The binder covered a patch of the ferric uptake regulation protein where helices met strands. The helices presented a tyrosine, a histidine and a valine among charged side chains, while the strands were rich in arginine.

Target sequence: MPTPDVSPAAHLIAARGGRVTRARIAVLEILQDSPRSLNHDDVAARLAADGMPHDRVTLYRTLDWLVEQGLAHRIIGPDRARRFKAGGETRSQHAHFHCDRCGHVLCLESIRPEEQFALPAGYQPERAELVFHGTCADCGRQRGTKA

Starting minibinder, 91 residues: GVYRERIEAPLPGGLRLVRILEFPVESEEDRRRAEKLGRSLKSSILDIAEEAKKMSVEEFKKLIKELIEAYKEDGDYGNVALLTATLEVAQ

All structures and outcomes here came from computational prediction, and none was measured in a laboratory.

In the starting model, the binder's first helix set Asp47 against target His40 and Arg74, Glu50 against target Arg82, and Ile48 and Glu51 against target Tyr60. Its second helix laid Leu63 and Leu67 on that same tyrosine and paired Asp74 with target Arg61. Asn79, on the third helix, reached target Asp64. Each step made substitutions in the template, meaning the best binder so far, and was judged against it.

Step 1 changed Glu51 to Tyr and gave a predicted loss in binding. The glutamate had rested on target His40 and Tyr60, close to the like charge of target Asp41. Tyrosine removed that charge, yet the binder could no longer be placed with confidence. The ring may have been too bulky for this spot.

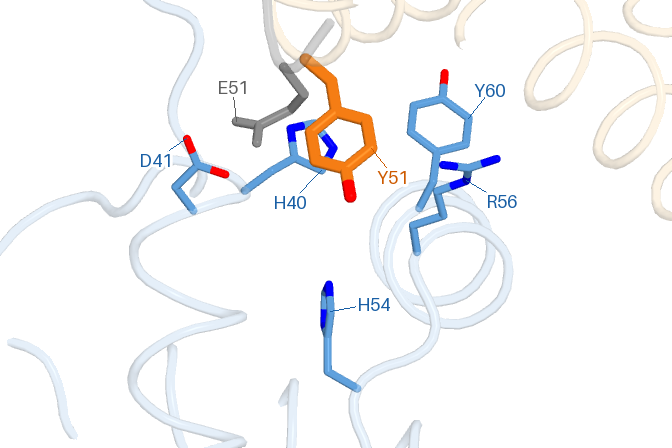
Glu51 to Tyr, with the old side chain in gray, the new one in orange, and target residues including His40, Asp41 and Tyr60 in blue. Throughout, dashed lines are the polar contacts of just the one model drawn; only those that persist from model to model count as bonds in the text.

Step 2 combined Leu63 to Glu with Glu66 to Leu, for a large predicted loss. Leu63 had lain against target Arg56 and Tyr60, whereas Glu66 only grazed target Val57. No reliable pose emerged. Putting a charge into a hydrophobic contact was a plausible cause, although neither substitution was tested alone.

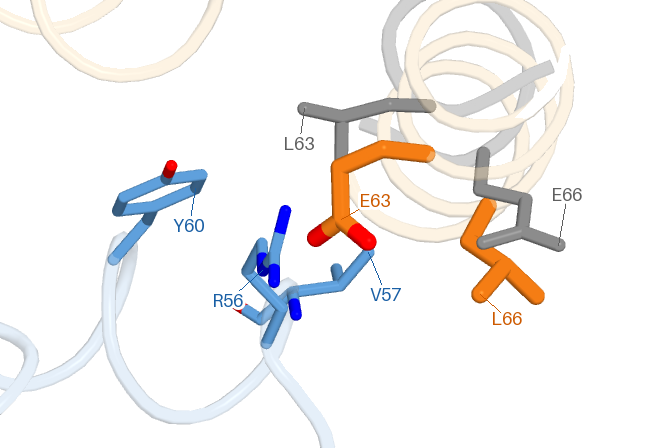
Leu63 to Glu and Glu66 to Leu, overlaid on the template's pose beside target Arg56, Val57 and Tyr60.

In step 3, Leu46 to Glu and Glu50 to Ser left predicted binding about level. Leu46 had only brushed target Arg82, and Glu46 formed a salt bridge with it, while Ser50 kept the contact that Glu50 had made. The pair may simply have moved a negative charge around the same arginine. The starting design remained the template.

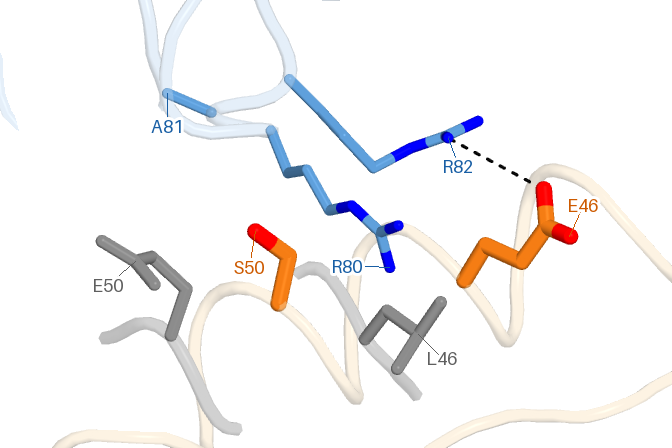
Leu46 to Glu and Glu50 to Ser beside target Arg80, Ala81 and Arg82.

Step 4, Glu51 to Asn, was predicted to boost binding. Asparagine stayed against target His40 and Tyr60, now hydrogen-bonding to both, and brought no negative charge near target Asp41. Nearby, binder Glu50 gained a hydrogen bond to the backbone of target Arg82. A short polar side chain seemed to fit here better than glutamate or tyrosine, and Asn51 entered the template.

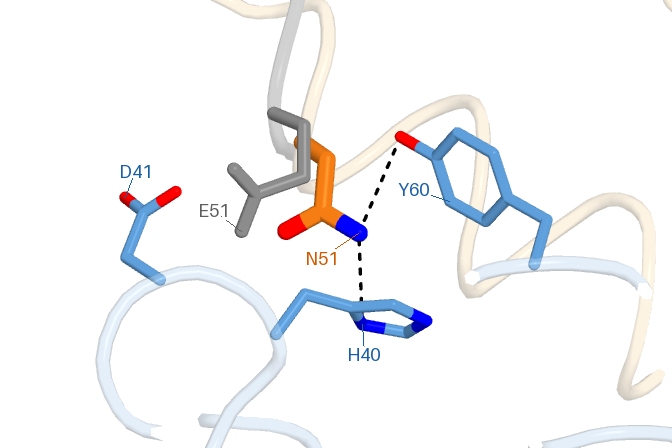
Glu51 to Asn among target His40, Asp41 and Tyr60.

Step 5 changed Glu50 to Lys, and the predicted loss was large. Glu50 had leaned on target Arg82 and bonded to its backbone, but with lysine the complex had no dependable arrangement. Since target Arg80 also lay nearby, repulsion between positive charges was a likely explanation.

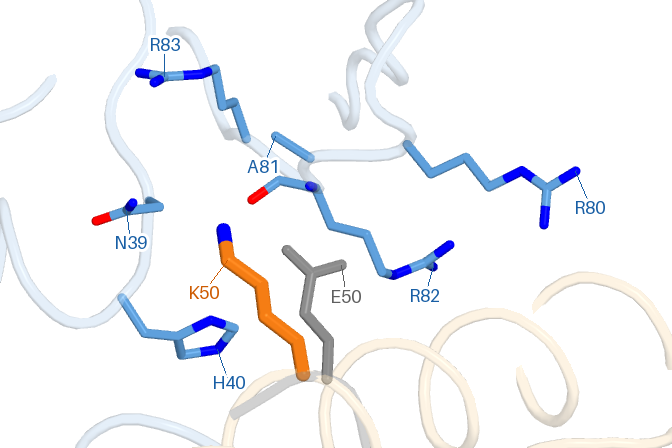
Glu50 to Lys, overlaid on the template's pose near target His40, Arg80, Arg82 and Arg83.

Step 6 paired Glu50 to Asn with Asp74 to Ser and was predicted to diminish binding sharply. Each acid had faced a target arginine, with Glu50 against Arg82 and Asp74 in a salt bridge to Arg61. The variant could not be positioned reliably. Weaker charge attraction could account for this, but the share of each substitution was unknown.

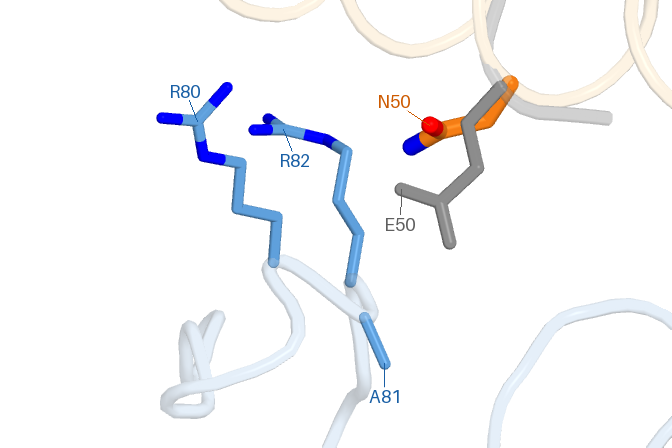
Glu50 to Asn, overlaid on the template's pose beside target Arg80, Ala81 and Arg82.

With Met55 to Tyr and Asp74 to Tyr, step 7 produced a large predicted loss. Met55, in a binder loop, had rested on target Arg56, and replacing Asp74 again removed the acidic partner of target Arg61. Without a trustworthy pose, the cost of the missing charge could not be separated from that of the added rings.

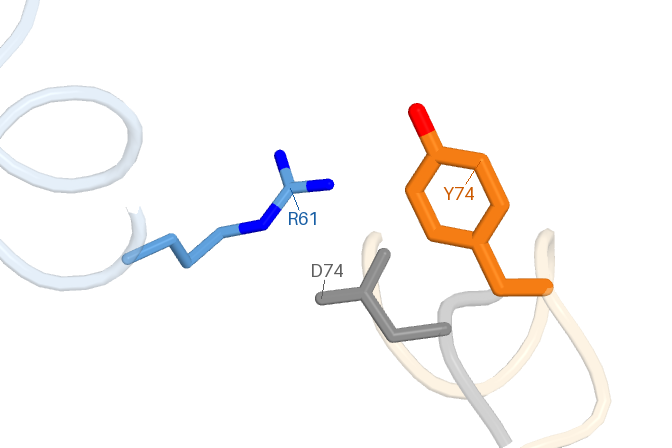
Asp74 to Tyr, overlaid on the template's pose next to target Arg61.

Step 8 changed Asn79 to Arg, and the predicted gain was large. In the template, this third-helix asparagine scarcely reached target Asp64. Arginine settled against that aspartate and formed salt bridges with it and with target Glu68. Its length and positive charge apparently suited this acidic stretch, outweighing the loss of the hydrogen bond from binder Glu50 to the target backbone. Arg79 was carried forward.

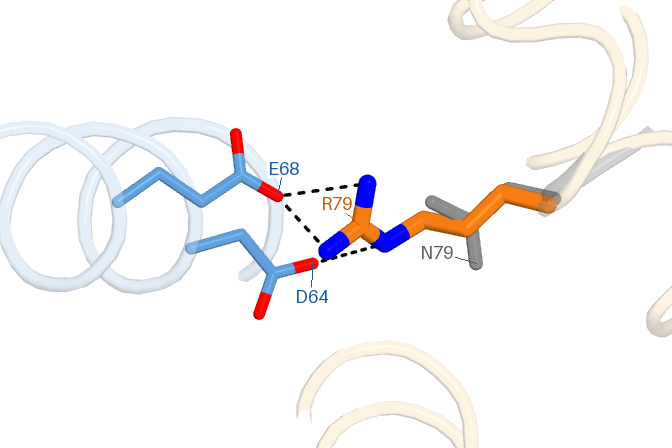
Asn79 to Arg beside target Asp64 and Glu68.

Glu50 to Asp, in step 9, made no appreciable difference to predicted binding. The shorter acid lay against target Arg82 as the longer one had, and binder Asp47 picked up some packing on target Arg74. Length seemed to matter little at position 50 when the charge was preserved. The template kept Glu50.

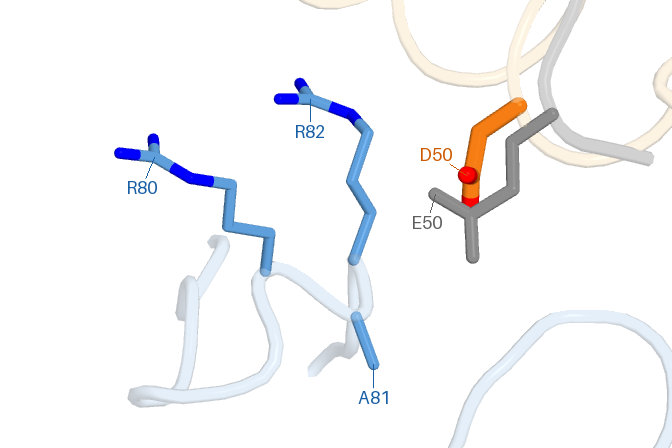
Glu50 to Asp near target Arg80, Ala81 and Arg82.

Step 10 joined Asp47 to Leu with Met55 to Tyr and brought a large predicted loss. Asp47 had touched target His40 and formed salt bridges with target Arg74 and Arg82. Leucine traded these for contact with target Phe84. Position 55 only skimmed target Arg56 before and after, so the lost bridges were the likelier cause, though this pair could not prove it.

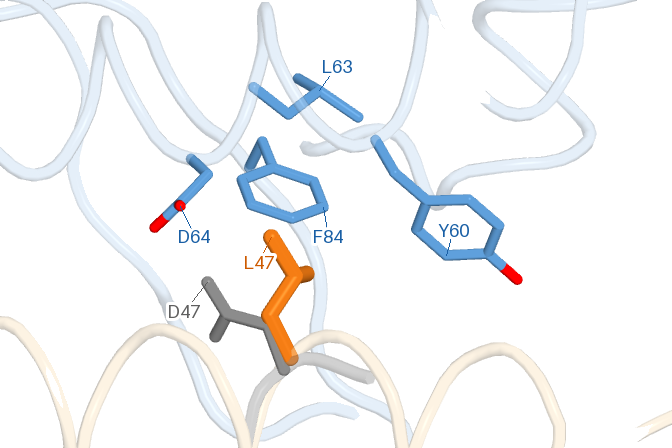
Asp47 to Leu, with the old binder laid onto the new pose, near target Tyr60, Asp64 and Phe84.

In step 11, Ser44 to Leu and Asn51 to Asp were predicted to diminish binding greatly. Ser44, on the first helix, had hydrogen-bonded to target Asp64, while leucine made only glancing contact with target Asp64 and Arg74. Asp51 kept the hydrogen bond to target Tyr60, lost the one to target His40, and gained a salt bridge to target Arg56 while sitting near the like charge of target Asp41. Binder Glu50 also lost its packing on target Arg82. This step alone could not assign the blame.

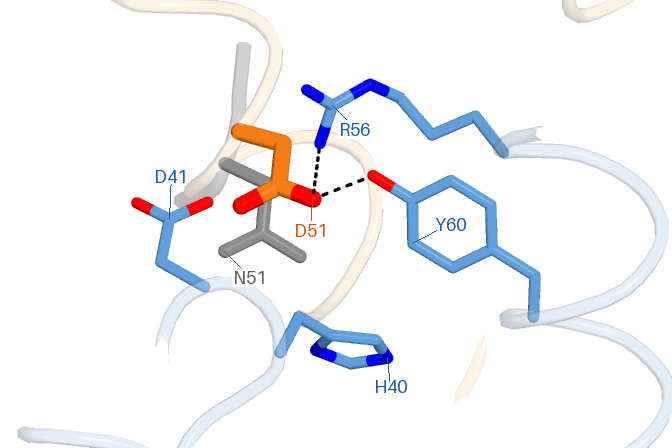
Asn51 to Asp among target His40, Asp41, Arg56 and Tyr60.

Step 12 changed only Asp47 to Asn, for a large predicted loss. The amide was about the same size as the acid but carried no charge, and it rested on target Phe84 without the salt bridges to target Arg74 and Arg82. New contacts elsewhere, including a hydrogen bond from binder Ser43 to target Arg74, did not compensate. This pointed to a need for negative charge at position 47.

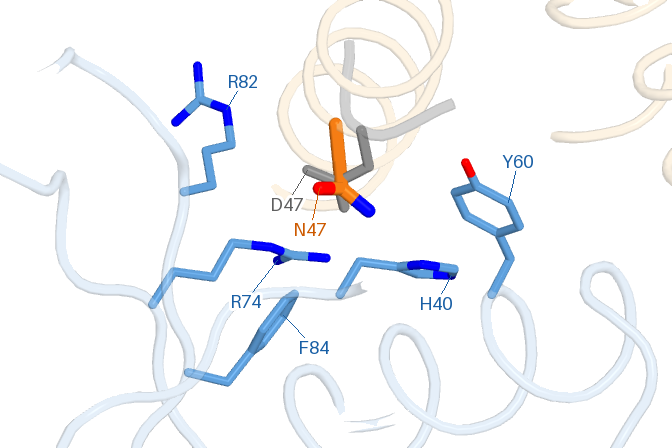
Asp47 to Asn amid target His40, Tyr60, Arg74, Arg82 and Phe84.

Ser44 to Asp and Glu50 to Ile came together in step 13, where predicted binding fell steeply. Ser44 had bonded to target Asp64 and Glu50 had lain along target Arg82, but the variant found no convincing placement. An acid facing Asp64 could have been repelled, and isoleucine offered the arginine no opposite charge. Either or both may have mattered.

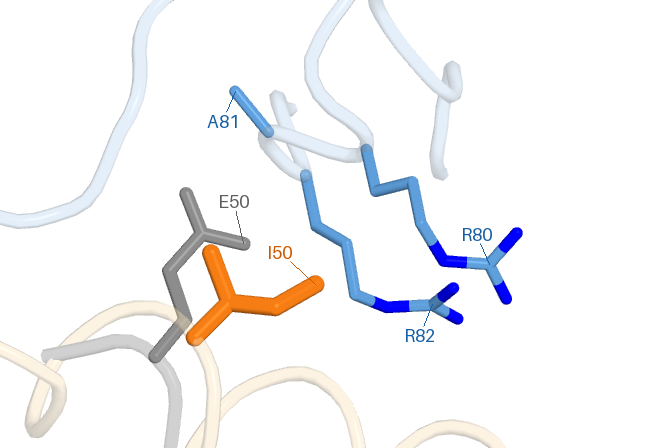
Glu50 to Ile beside target Arg80, Ala81 and Arg82.

Step 14, Asp47 to Glu, gave a large predicted loss. Glutamate kept the salt bridge to target Arg74 but lost the one to target Arg82, and it lay against target Tyr60 and Phe84 instead of His40. Its neighbours were affected too, as binder Glu50 left target Arg82 and binder Asn51 lost its hydrogen bond to target His40. Charge alone appeared insufficient at position 47, where one extra methylene seemed to unsettle the surrounding network.

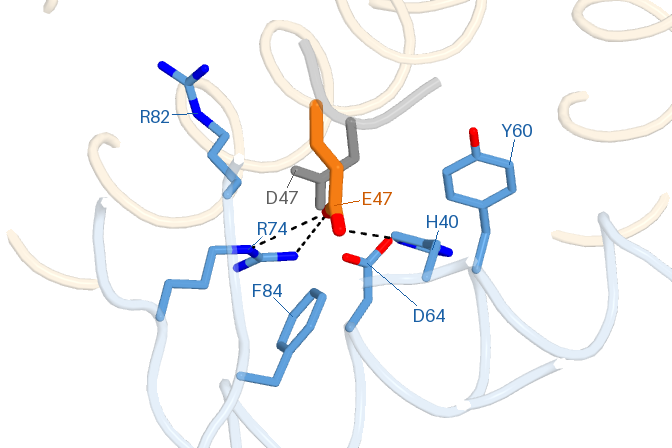
Asp47 to Glu with target His40, Tyr60, Arg74, Arg82 and Phe84.

Step 15 changed Ala70 to Met and was predicted to diminish binding. The second-helix alanine had sat against target Arg61. Methionine kept that contact and extended to target Val57, which binder Glu66 now also pressed against. The contacts did not explain the loss, a reminder that more contact need not mean a better design.

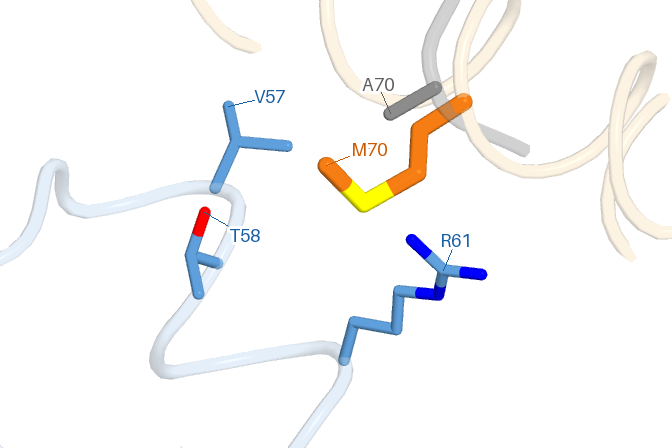
Ala70 to Met near target Val57, Thr58 and Arg61.

Step 16 combined Ser40 to Ala with Asn51 to Asp, yielding a predicted gain. Binder Ser40 had hydrogen-bonded to target Glu68, which alanine hardly reached. Asp51 again exchanged the hydrogen bond to target His40 for a salt bridge to target Arg56, and stayed bonded to target Tyr60. Elsewhere, binder Asp47 gained packing on target Arg74, and binder Asp76 no longer sat close to the like charge of target Glu68. Because Asp51 made the same contacts in step 11, Leu44 became the likelier source of that earlier loss. The present gain could not be credited to either substitution alone, and both joined the template.

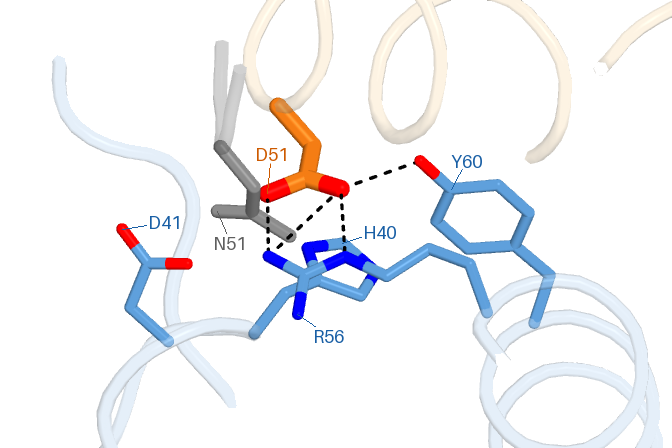
Asn51 to Asp beside target His40, Asp41, Arg56 and Tyr60.

In step 17, Ser43 to Asn and Glu66 to Lys were predicted to boost binding. On the first helix, Asn43 preserved the serine's contact with target Arg74 and added a hydrogen bond to target Arg82. Position 66 remained at the fringe, just brushing target Val57. The new bond was the more visible explanation, but the charge reversal could also have contributed. Both substitutions were kept.

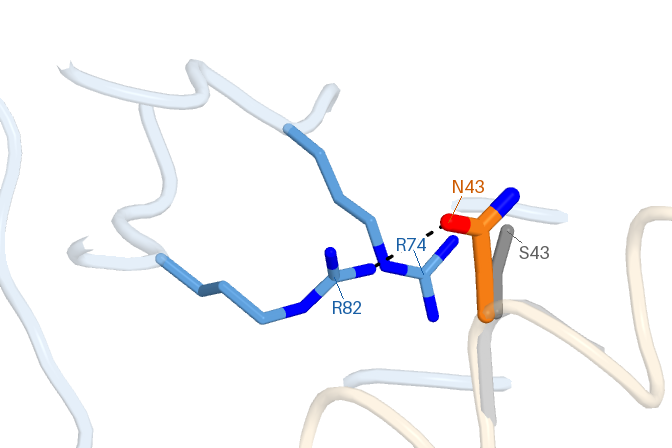
Ser43 to Asn next to target Arg74 and Arg82.

That variant was the best design overall: GVYRERIEAPLPGGLRLVRILEFPVESEEDRRRAEKLGRALKNSILDIAEDAKKMSVEEFKKLIKKLIEAYKEDGDYGRVALLTATLEVAQ

It differed from the start by Ser40 to Ala, Ser43 to Asn, Glu51 to Asp, Glu66 to Lys and Asn79 to Arg. Together these gave a large predicted gain in binding, with a confidently modelled interface.

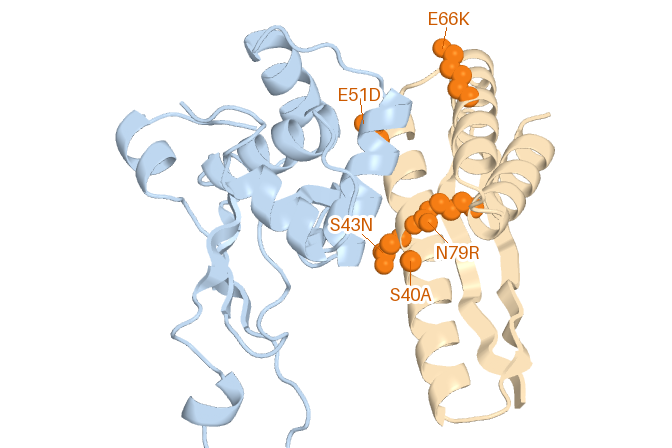
The whole final complex, with the target in pale blue, the binder in pale orange, and side chains that differ from the start as orange spheres.

The predictions favored a binder that surrounded a small hydrophobic centre with well-placed charges. Binder Ile48, Leu63 and Leu67 covered target Tyr60. Position 47 called for aspartate, bridging target Arg74 and Arg82, and position 79 for arginine, bridging target Asp64 and Glu68. Position 51 did best with a short polar side chain, asparagine or aspartate, bonded to target Tyr60. In supporting roles, binder Ser44 and Tyr71 bonded to target Asp64, binder Asn43 and Glu50 met target Arg82, and binder Ala70 and Asp74 met target Arg61.

The same predictions disfavored a neutral or longer side chain at binder position 47, lysine at 50, tyrosine at 51 and methionine at 70. On the weaker evidence of paired substitutions, they also argued against putting a charge at 63, replacing Ser44 with leucine or aspartate, and giving up the acid at 74.